# Reading an antibody interface on a ribonuclease P protein

An arginine rises from a beta strand among nonpolar neighbours, putting a charge beside an oily surface. It belongs to our target, the protein component of ribonuclease P from a Bacteroidales bacterium.

Target sequence: MDFGFPKHEKVCFKKDIDALLESGDVVFRYPLRVLYRNNTGSECHRALFTVPKKSFKRAVVRNLLKRRMREAYRHLKHLLGGEPFCDLMFIYVAKEIKDYGSIFSKMGEILVKIAGSGTKGNDLPAADAAEVL

Starting antibody Fv: VH: DVQLQESGPSLVKPSQTLSLTCSVTGDSNSDFFWSWIRKFPGNRLEYMGFVFDERLINYNPSLKSRISITRDTSKNQYYLDLNSVTTEDTATYYCANLDEDYWGQGTLVTVSA VL: DIVLTQSPATLSVTPGNSVSLSCRASQSIEDDLHWYQQKSHESPRLLIKYASQRESGIPSRFSGSGSGTDFTLSINSVETEDFGMYFCQQSRGNLYTFGGGTKLEIK

In silico complex, binder last:
């Protein structure tokens, strides 16, 4: 299983970020709020990670939280499967620094739900989400 | 305990700008997507839009040309500006975070000549 | 945007009887549907989140069901404090929408 997060899997163009903000769908599982768009025309899933300066004024803390979200995503992105490929913006909303385990757990729940939104297939069982935890 | 309180004028004349403030007090465990919702006479609710930070803002398309939602983090306040109001903008206005189920008590704004 | 259609617009019931309120979405929203109660001169109060999850402190006579496009709020043995407005709200898109509401009133 590929756990990399190369540049072509990152959302970096302003127009794509604007589309997420204007028309993205939402999944919220504290401490993460995620905007996503399916059927982007890309050949892969792409992600962006955001930590607000309002909540964390020191850059070292924001970079820590971004790294935790990216690490969890790298290991869990396979849950999105193939098509439809989507763009995702992960937004950290907690005021406290959550540990990797809790971020990993909630990331798993979010990605399972997003994957289900792209298909009308079998429900992913809660046990699969728990195993990721 | 988090409390949200709307404030501003209760009467605005047509063509003017309706300006409201949401003041937030108390401790929360999250930063908010601050939303404005309004309830018309006849009990219809309309989600007007939200602000999270300066980049993460979105507005109801029906209001997009007239609405601005902004924040002042130093005062823990959030603002609604609605330009060029008409009598159809008469409503009770709420600030809220729907993800965490926090609502202000609402403020009635009447638009009349 | 995602349109939520609530029916009936008004529902008259004798206390002690049970009722069901309907909410239909214009497209699938899976379980991203929430139910609110609003009594006169009060702010809306969350009853049910994610179609079926009763919020803390909400009486067990309230329950929610459905997924996709068709959702139901059930009130078993309506009590006098239950009269008021009921709204559904979707959180699938980043701009939320509300249903038109159902007024629950005494028969």

Every structure and every change in binding here comes from prediction, not measurement. Binder residues are marked heavy or light, and all others are the target's. Numbering runs sequentially along each chain, following no antibody scheme. Each variant is made from the baseline, the best design so far.

## The light-chain loops

Problem: Light E30P replaces a glutamate that pairs with target Lys113 and both touches and hydrogen-bonds to Ser117. What follows?

Solution: Predicted binding is essentially unchanged, so the baseline stays. Proline makes no lasting contact, suggesting that the glutamate's interactions bring little net benefit.

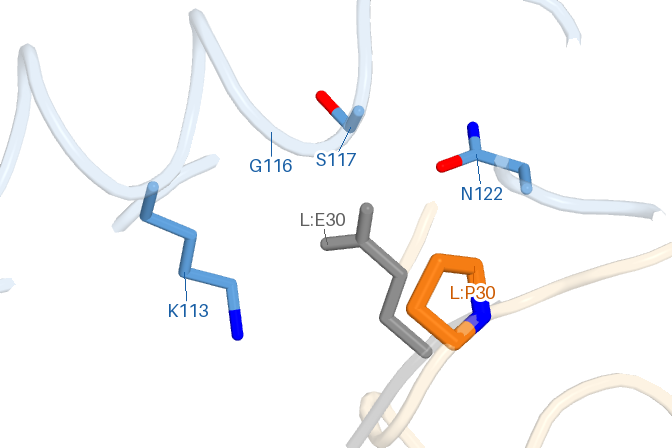
Light E30P, old side chain in gray and new in orange, with target Lys113 and Ser117 in blue. Throughout, dashed lines are the polar contacts of just the one model drawn; the discussion ignores those that don't recur across predictions.

Problem: Light N94V replaces an asparagine that hydrogen-bonds to the target backbone at Leu20, Leu21 and Gly24. How does valine compare?

Solution: Predicted binding is improved, and this becomes the baseline. Valine keeps the main-chain bond to Gly24 and nestles against Ser23, Gly24 and Val26. Nonpolar packing probably pays better here than hydrogen bonds that water could also supply.

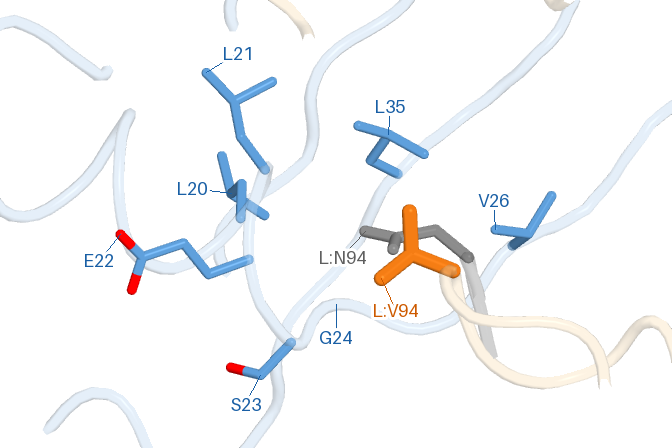
Light N94V with target Leu21, Ser23, Gly24 and Val26.

Problem: Heavy D99Y + light R92M changes an aspartate that touches Phe28 and pairs with Arg33, and an arginine that pairs with Asp25 and bonds to Tyr36 and the Val26 backbone. What happens?

Solution: This variant is far less likely to bind, by the model. No reliable arrangement of the complex emerges. Removing two salt bridges is a plausible cause, though their effects are not separated here.

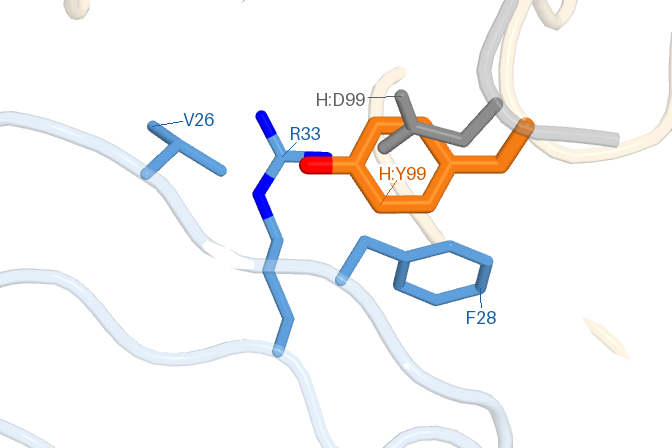
Heavy D99Y, overlaid on the baseline's pose, with target Phe28 and Arg33.

Problem: What does light R92M do alone, replacing the arginine paired with Asp25?

Solution: Predicted binding is greatly reduced, again with no dependable placement. Methionine is long but neutral, so positive charge beside Asp25 probably matters.

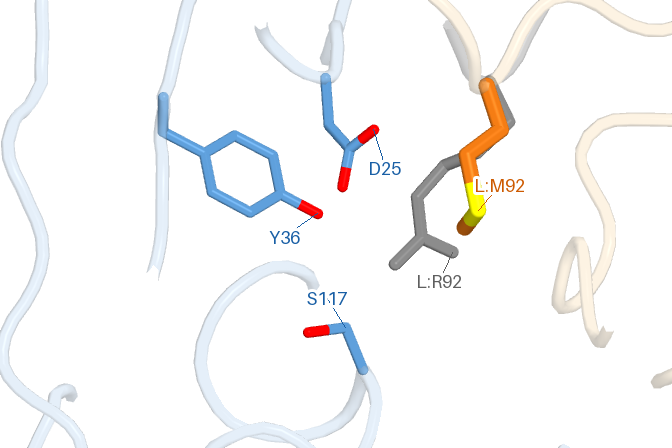
Light R92M, overlaid on the baseline's pose, with target Asp25 and Tyr36.

Problem: Light V94A shortens the valine lying against Ser23, Gly24 and Val26. What do you expect?

Solution: The variant is expected to be a much weaker binder. Alanine retains only the main-chain bond to Gly24, suggesting that the side-chain packing counts.

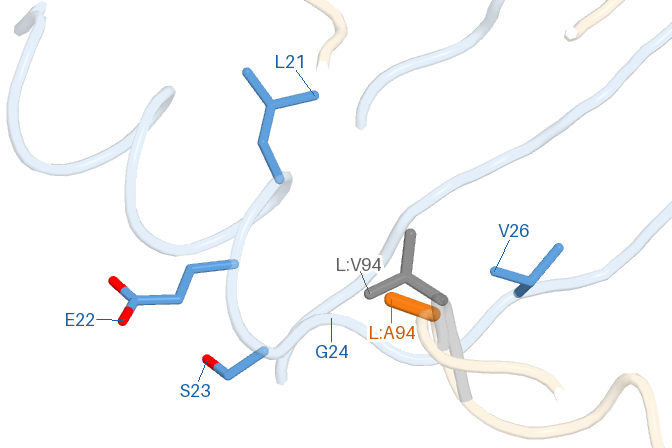
Light V94A with target Ser23, Gly24 and Val26.

Problem: Light V94T keeps valine's shape against those same residues but swaps a methyl for a hydroxyl. How does it fare?

Solution: Predicted binding is reduced. Threonine touches Gly24 and Val26 and adds a hydrogen bond to the Leu21 backbone, which may not repay taking its hydroxyl out of water.

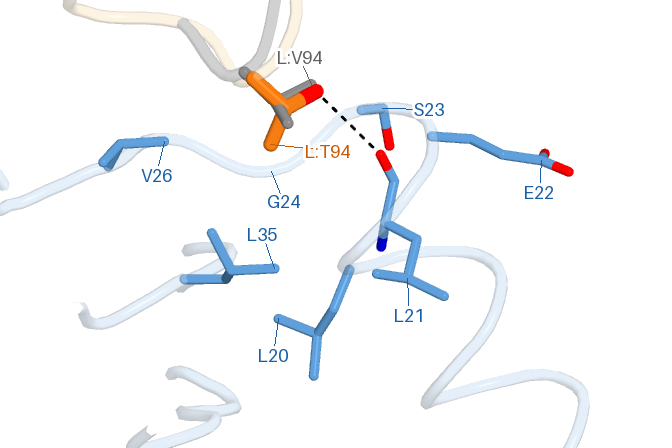
Light V94T with target Leu21, Gly24 and Val26.

Problem: Light E30D + light G93K changes the glutamate contacting Lys113 and Ser117, and a glycine that grazes Gly24, Asp25 and Val26. What results?

Solution: By the model, the variant is more likely to bind, and both substitutions enter the baseline. Light Asp30 only rests against Ser117, while light Lys93 pairs with Asp25 and hydrogen-bonds to Asn122. A second positive charge at Asp25 may help, but neither substitution is tested alone.

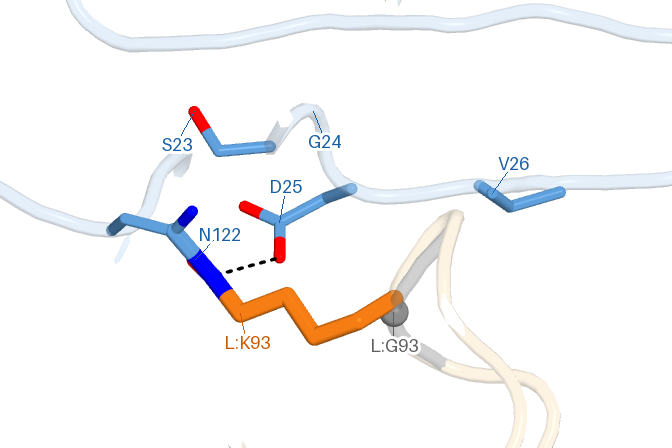
Light G93K with target Asp25 and Asn122.

Problem: Light R92N + light Y96R replaces the arginine paired with Asp25 and a tyrosine hydrogen-bonded to Arg33. What does relocating the charge do?

Solution: Predicted binding is sharply reduced. Light Asn92 keeps only the main-chain bond to Val26, and light Arg96 sits near Arg33. Lost attraction and new repulsion could both contribute.

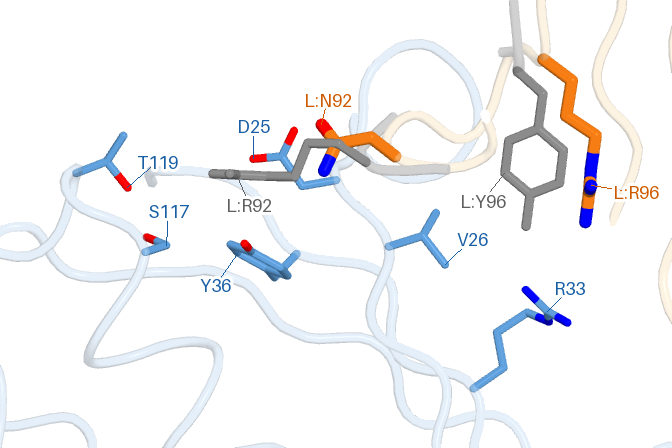
Light R92N + light Y96R with target Asp25, Val26 and Arg33.

Problem: Heavy D53N + light R92K changes an aspartate that skims Pro52 and Lys54, along with that same arginine at Asp25. Which way does it go?

Solution: The variant is expected to be a stronger binder and becomes the baseline. Heavy Asn53 has no persistent contact. Light Lys92 preserves the Asp25 salt bridge and Val26 backbone bond, and hydrogen-bonds to Tyr36 and Thr119. Lysine apparently supplies the needed charge, though the gain could come from either substitution.

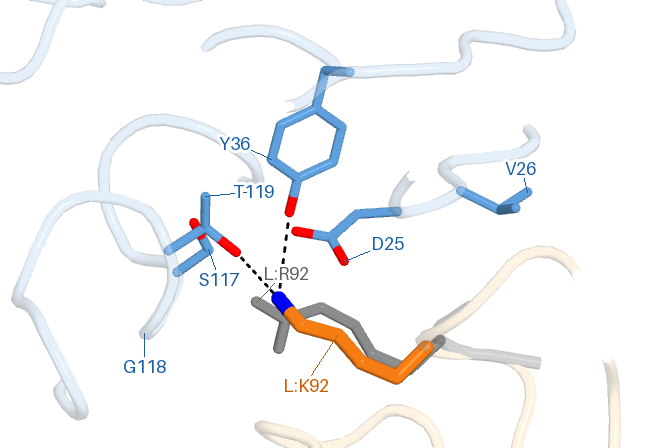
Light R92K with target Asp25, Val26, Tyr36 and Thr119.

## The heavy-chain loops and their light-chain neighbours

Problem: Heavy D31Q + heavy E100V replaces an aspartate paired with Lys95 and a glutamate resting on Phe28. What is the effect?

Solution: Predicted binding is reduced. Heavy Gln31 contacts Ser55 and Val93 instead, and heavy Val100 finds no regular partner. Either the missing salt bridge or the lost packing might be responsible.

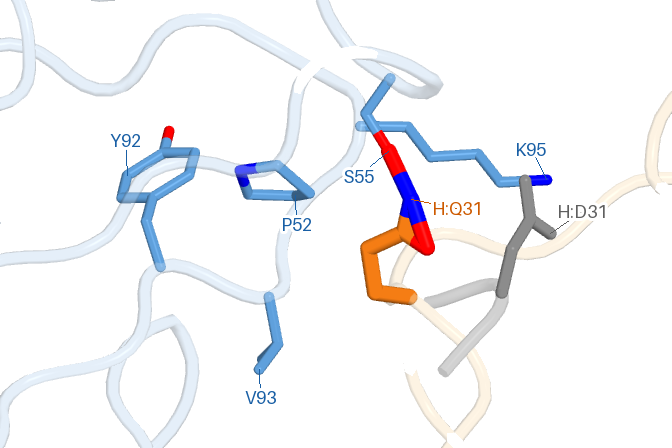
Heavy D31Q with target Ser55, Val93 and Lys95.

Problem: Light V94L enlarges the valine that touches Ser23 and Val26 and bonds to the Gly24 backbone. How does leucine do?

Solution: The model makes this variant less likely to bind. Leucine touches only Val26 and loses the main-chain bond, so shape seems to matter as well as nonpolar character.

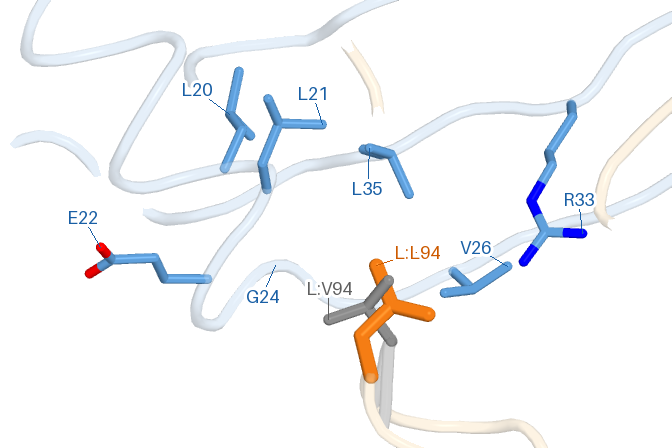
Light V94L with target Gly24, Val26 and Leu35.

Problem: Heavy S30Y replaces a serine that lies against Val93 and hydrogen-bonds to its backbone. What does a ring do here?

Solution: A weaker binder is expected. The tyrosine reaches target Phe28 and Tyr30 but leaves Val93, and heavy Glu100 loses Phe28. The new aromatic contacts apparently do not cover those losses.

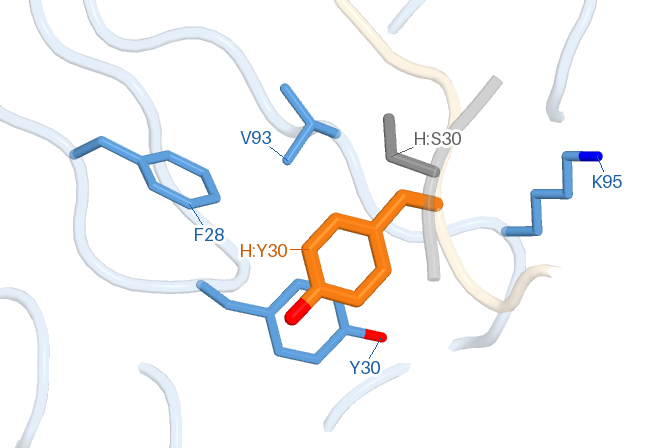
Heavy S30Y with target Phe28, Tyr30 and Val93.

Problem: Heavy F32G + light Y96K replaces a phenylalanine touching Pro52, Lys54, Ser55 and Val93, and the tyrosine bonded to Arg33. What is your guess?

Solution: Predicted binding is greatly reduced. The antibody shifts, heavy Gly32 holds no contact, and light Lys96 merely brushes Val26. Losing either ring could be the cause.

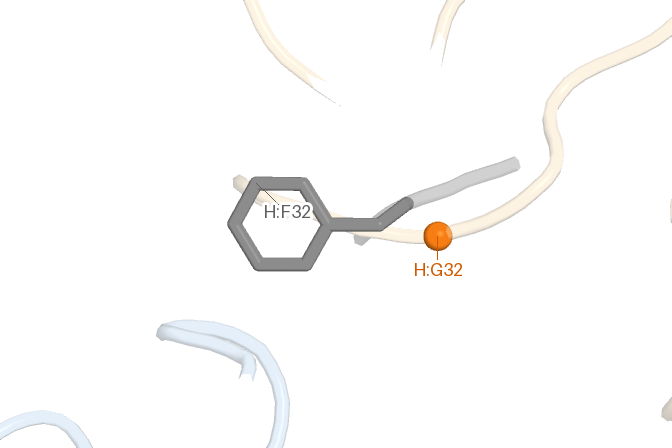
Heavy F32G, with the baseline binder overlaid on the variant's pose.

Problem: Heavy F33I + light S91T changes a phenylalanine spanning Arg33, Ile91 and Val93, and a serine just reaching Val26. How does the pair fare?

Solution: It is less likely to bind, by the model. Heavy Ile33 keeps only Arg33, while light Thr91 still just reaches Val26. Lost ring coverage is a reasonable explanation, though it is not isolated.

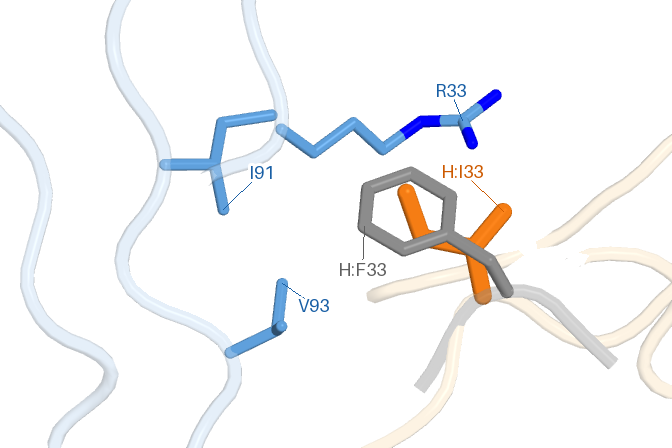
Heavy F33I with target Arg33, Ile91 and Val93.

Problem: Heavy N29L replaces an asparagine that leans on target Tyr30 and hydrogen-bonds to it through its own backbone. What does similarly sized leucine do?

Solution: A much weaker binder is predicted. Leucine makes no sustained contact, and neighbouring heavy Ser30 lets go of Val93. The asparagine may help shape this loop.

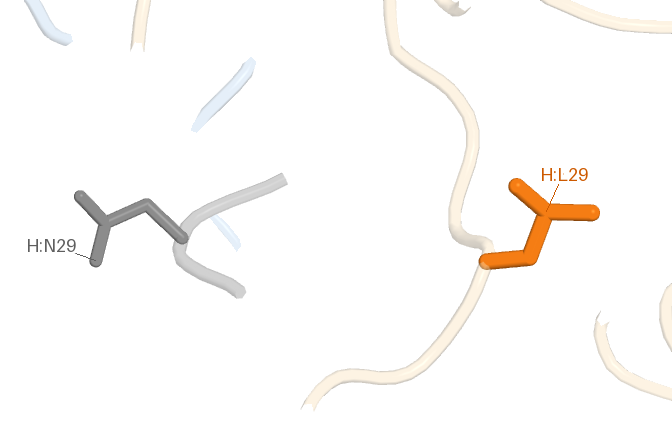
Heavy N29L, with the baseline binder overlaid on the variant's pose.

Problem: Heavy N29I + heavy L56F changes that asparagine at target Tyr30 and a leucine touching Leu21, Met89 and Ile91. What comes of it?

Solution: Predicted binding is strongly reduced. The antibody moves, heavy Ile29 has no stable contact, and heavy Phe56 meets Ile17, Leu21, Leu48, Thr50 and Met89. Given heavy N29L, losing the asparagine may be enough to explain this, leaving the phenylalanine's own effect unknown.

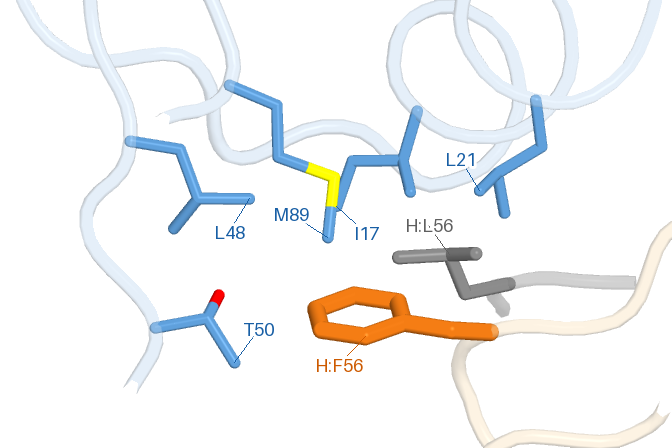
Heavy L56F, with the baseline overlaid on the variant's pose, beside target Ile17, Leu21 and Met89.

## The whole interface

The best design carries heavy D53N + light E30D + light R92K + light G93K + light N94V. It is expected to be a much stronger binder than the start, and its interface is modelled with confidence.

Final sequence: VH: DVQLQESGPSLVKPSQTLSLTCSVTGDSNSDFFWSWIRKFPGNRLEYMGFVFNERLINYNPSLKSRISITRDTSKNQYYLDLNSVTTEDTATYYCANLDEDYWGQGTLVTVSA VL: DIVLTQSPATLSVTPGNSVSLSCRASQSIDDDLHWYQQKSHESPRLLIKYASQRESGIPSRFSGSGSGTDFTLSINSVETEDFGMYFCQQSKKVLYTFGGGTKLEIK

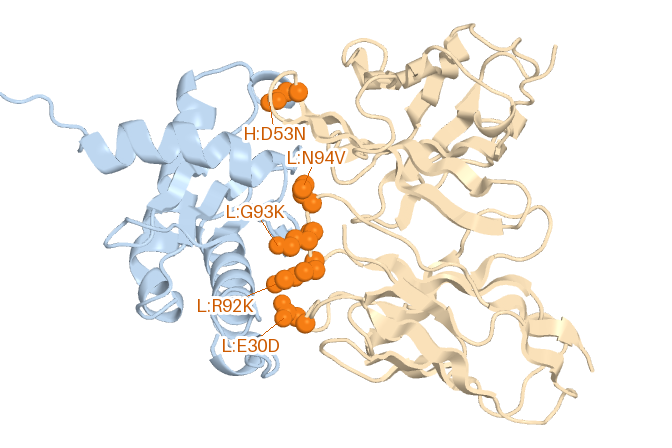
The final complex, target in pale blue and binder in pale orange, with side chains that differ from the start as orange spheres.

On the light chain, the predictions favor positive side chains at positions 92 and 93, facing target Asp25, and valine at 94, against Ser23 and Val26. On the heavy chain they favor small polar residues, heavy Asn29 and heavy Ser30, beside target Tyr30 and Val93.

With less certainty, since these change only in pairs, they favor keeping the rings of heavy Phe32 and heavy Phe33 over the Pro52, Ile91 and Val93 surface, heavy Asp31 at Lys95, and heavy Asp99 and light Tyr96 at Arg33.

They argue against neutralizing light 92, making light 94 smaller, larger or polar, and putting a nonpolar side chain at heavy 29 or a bulky one at heavy 30. A positive charge at light 96, near target Arg33, is probably best avoided too.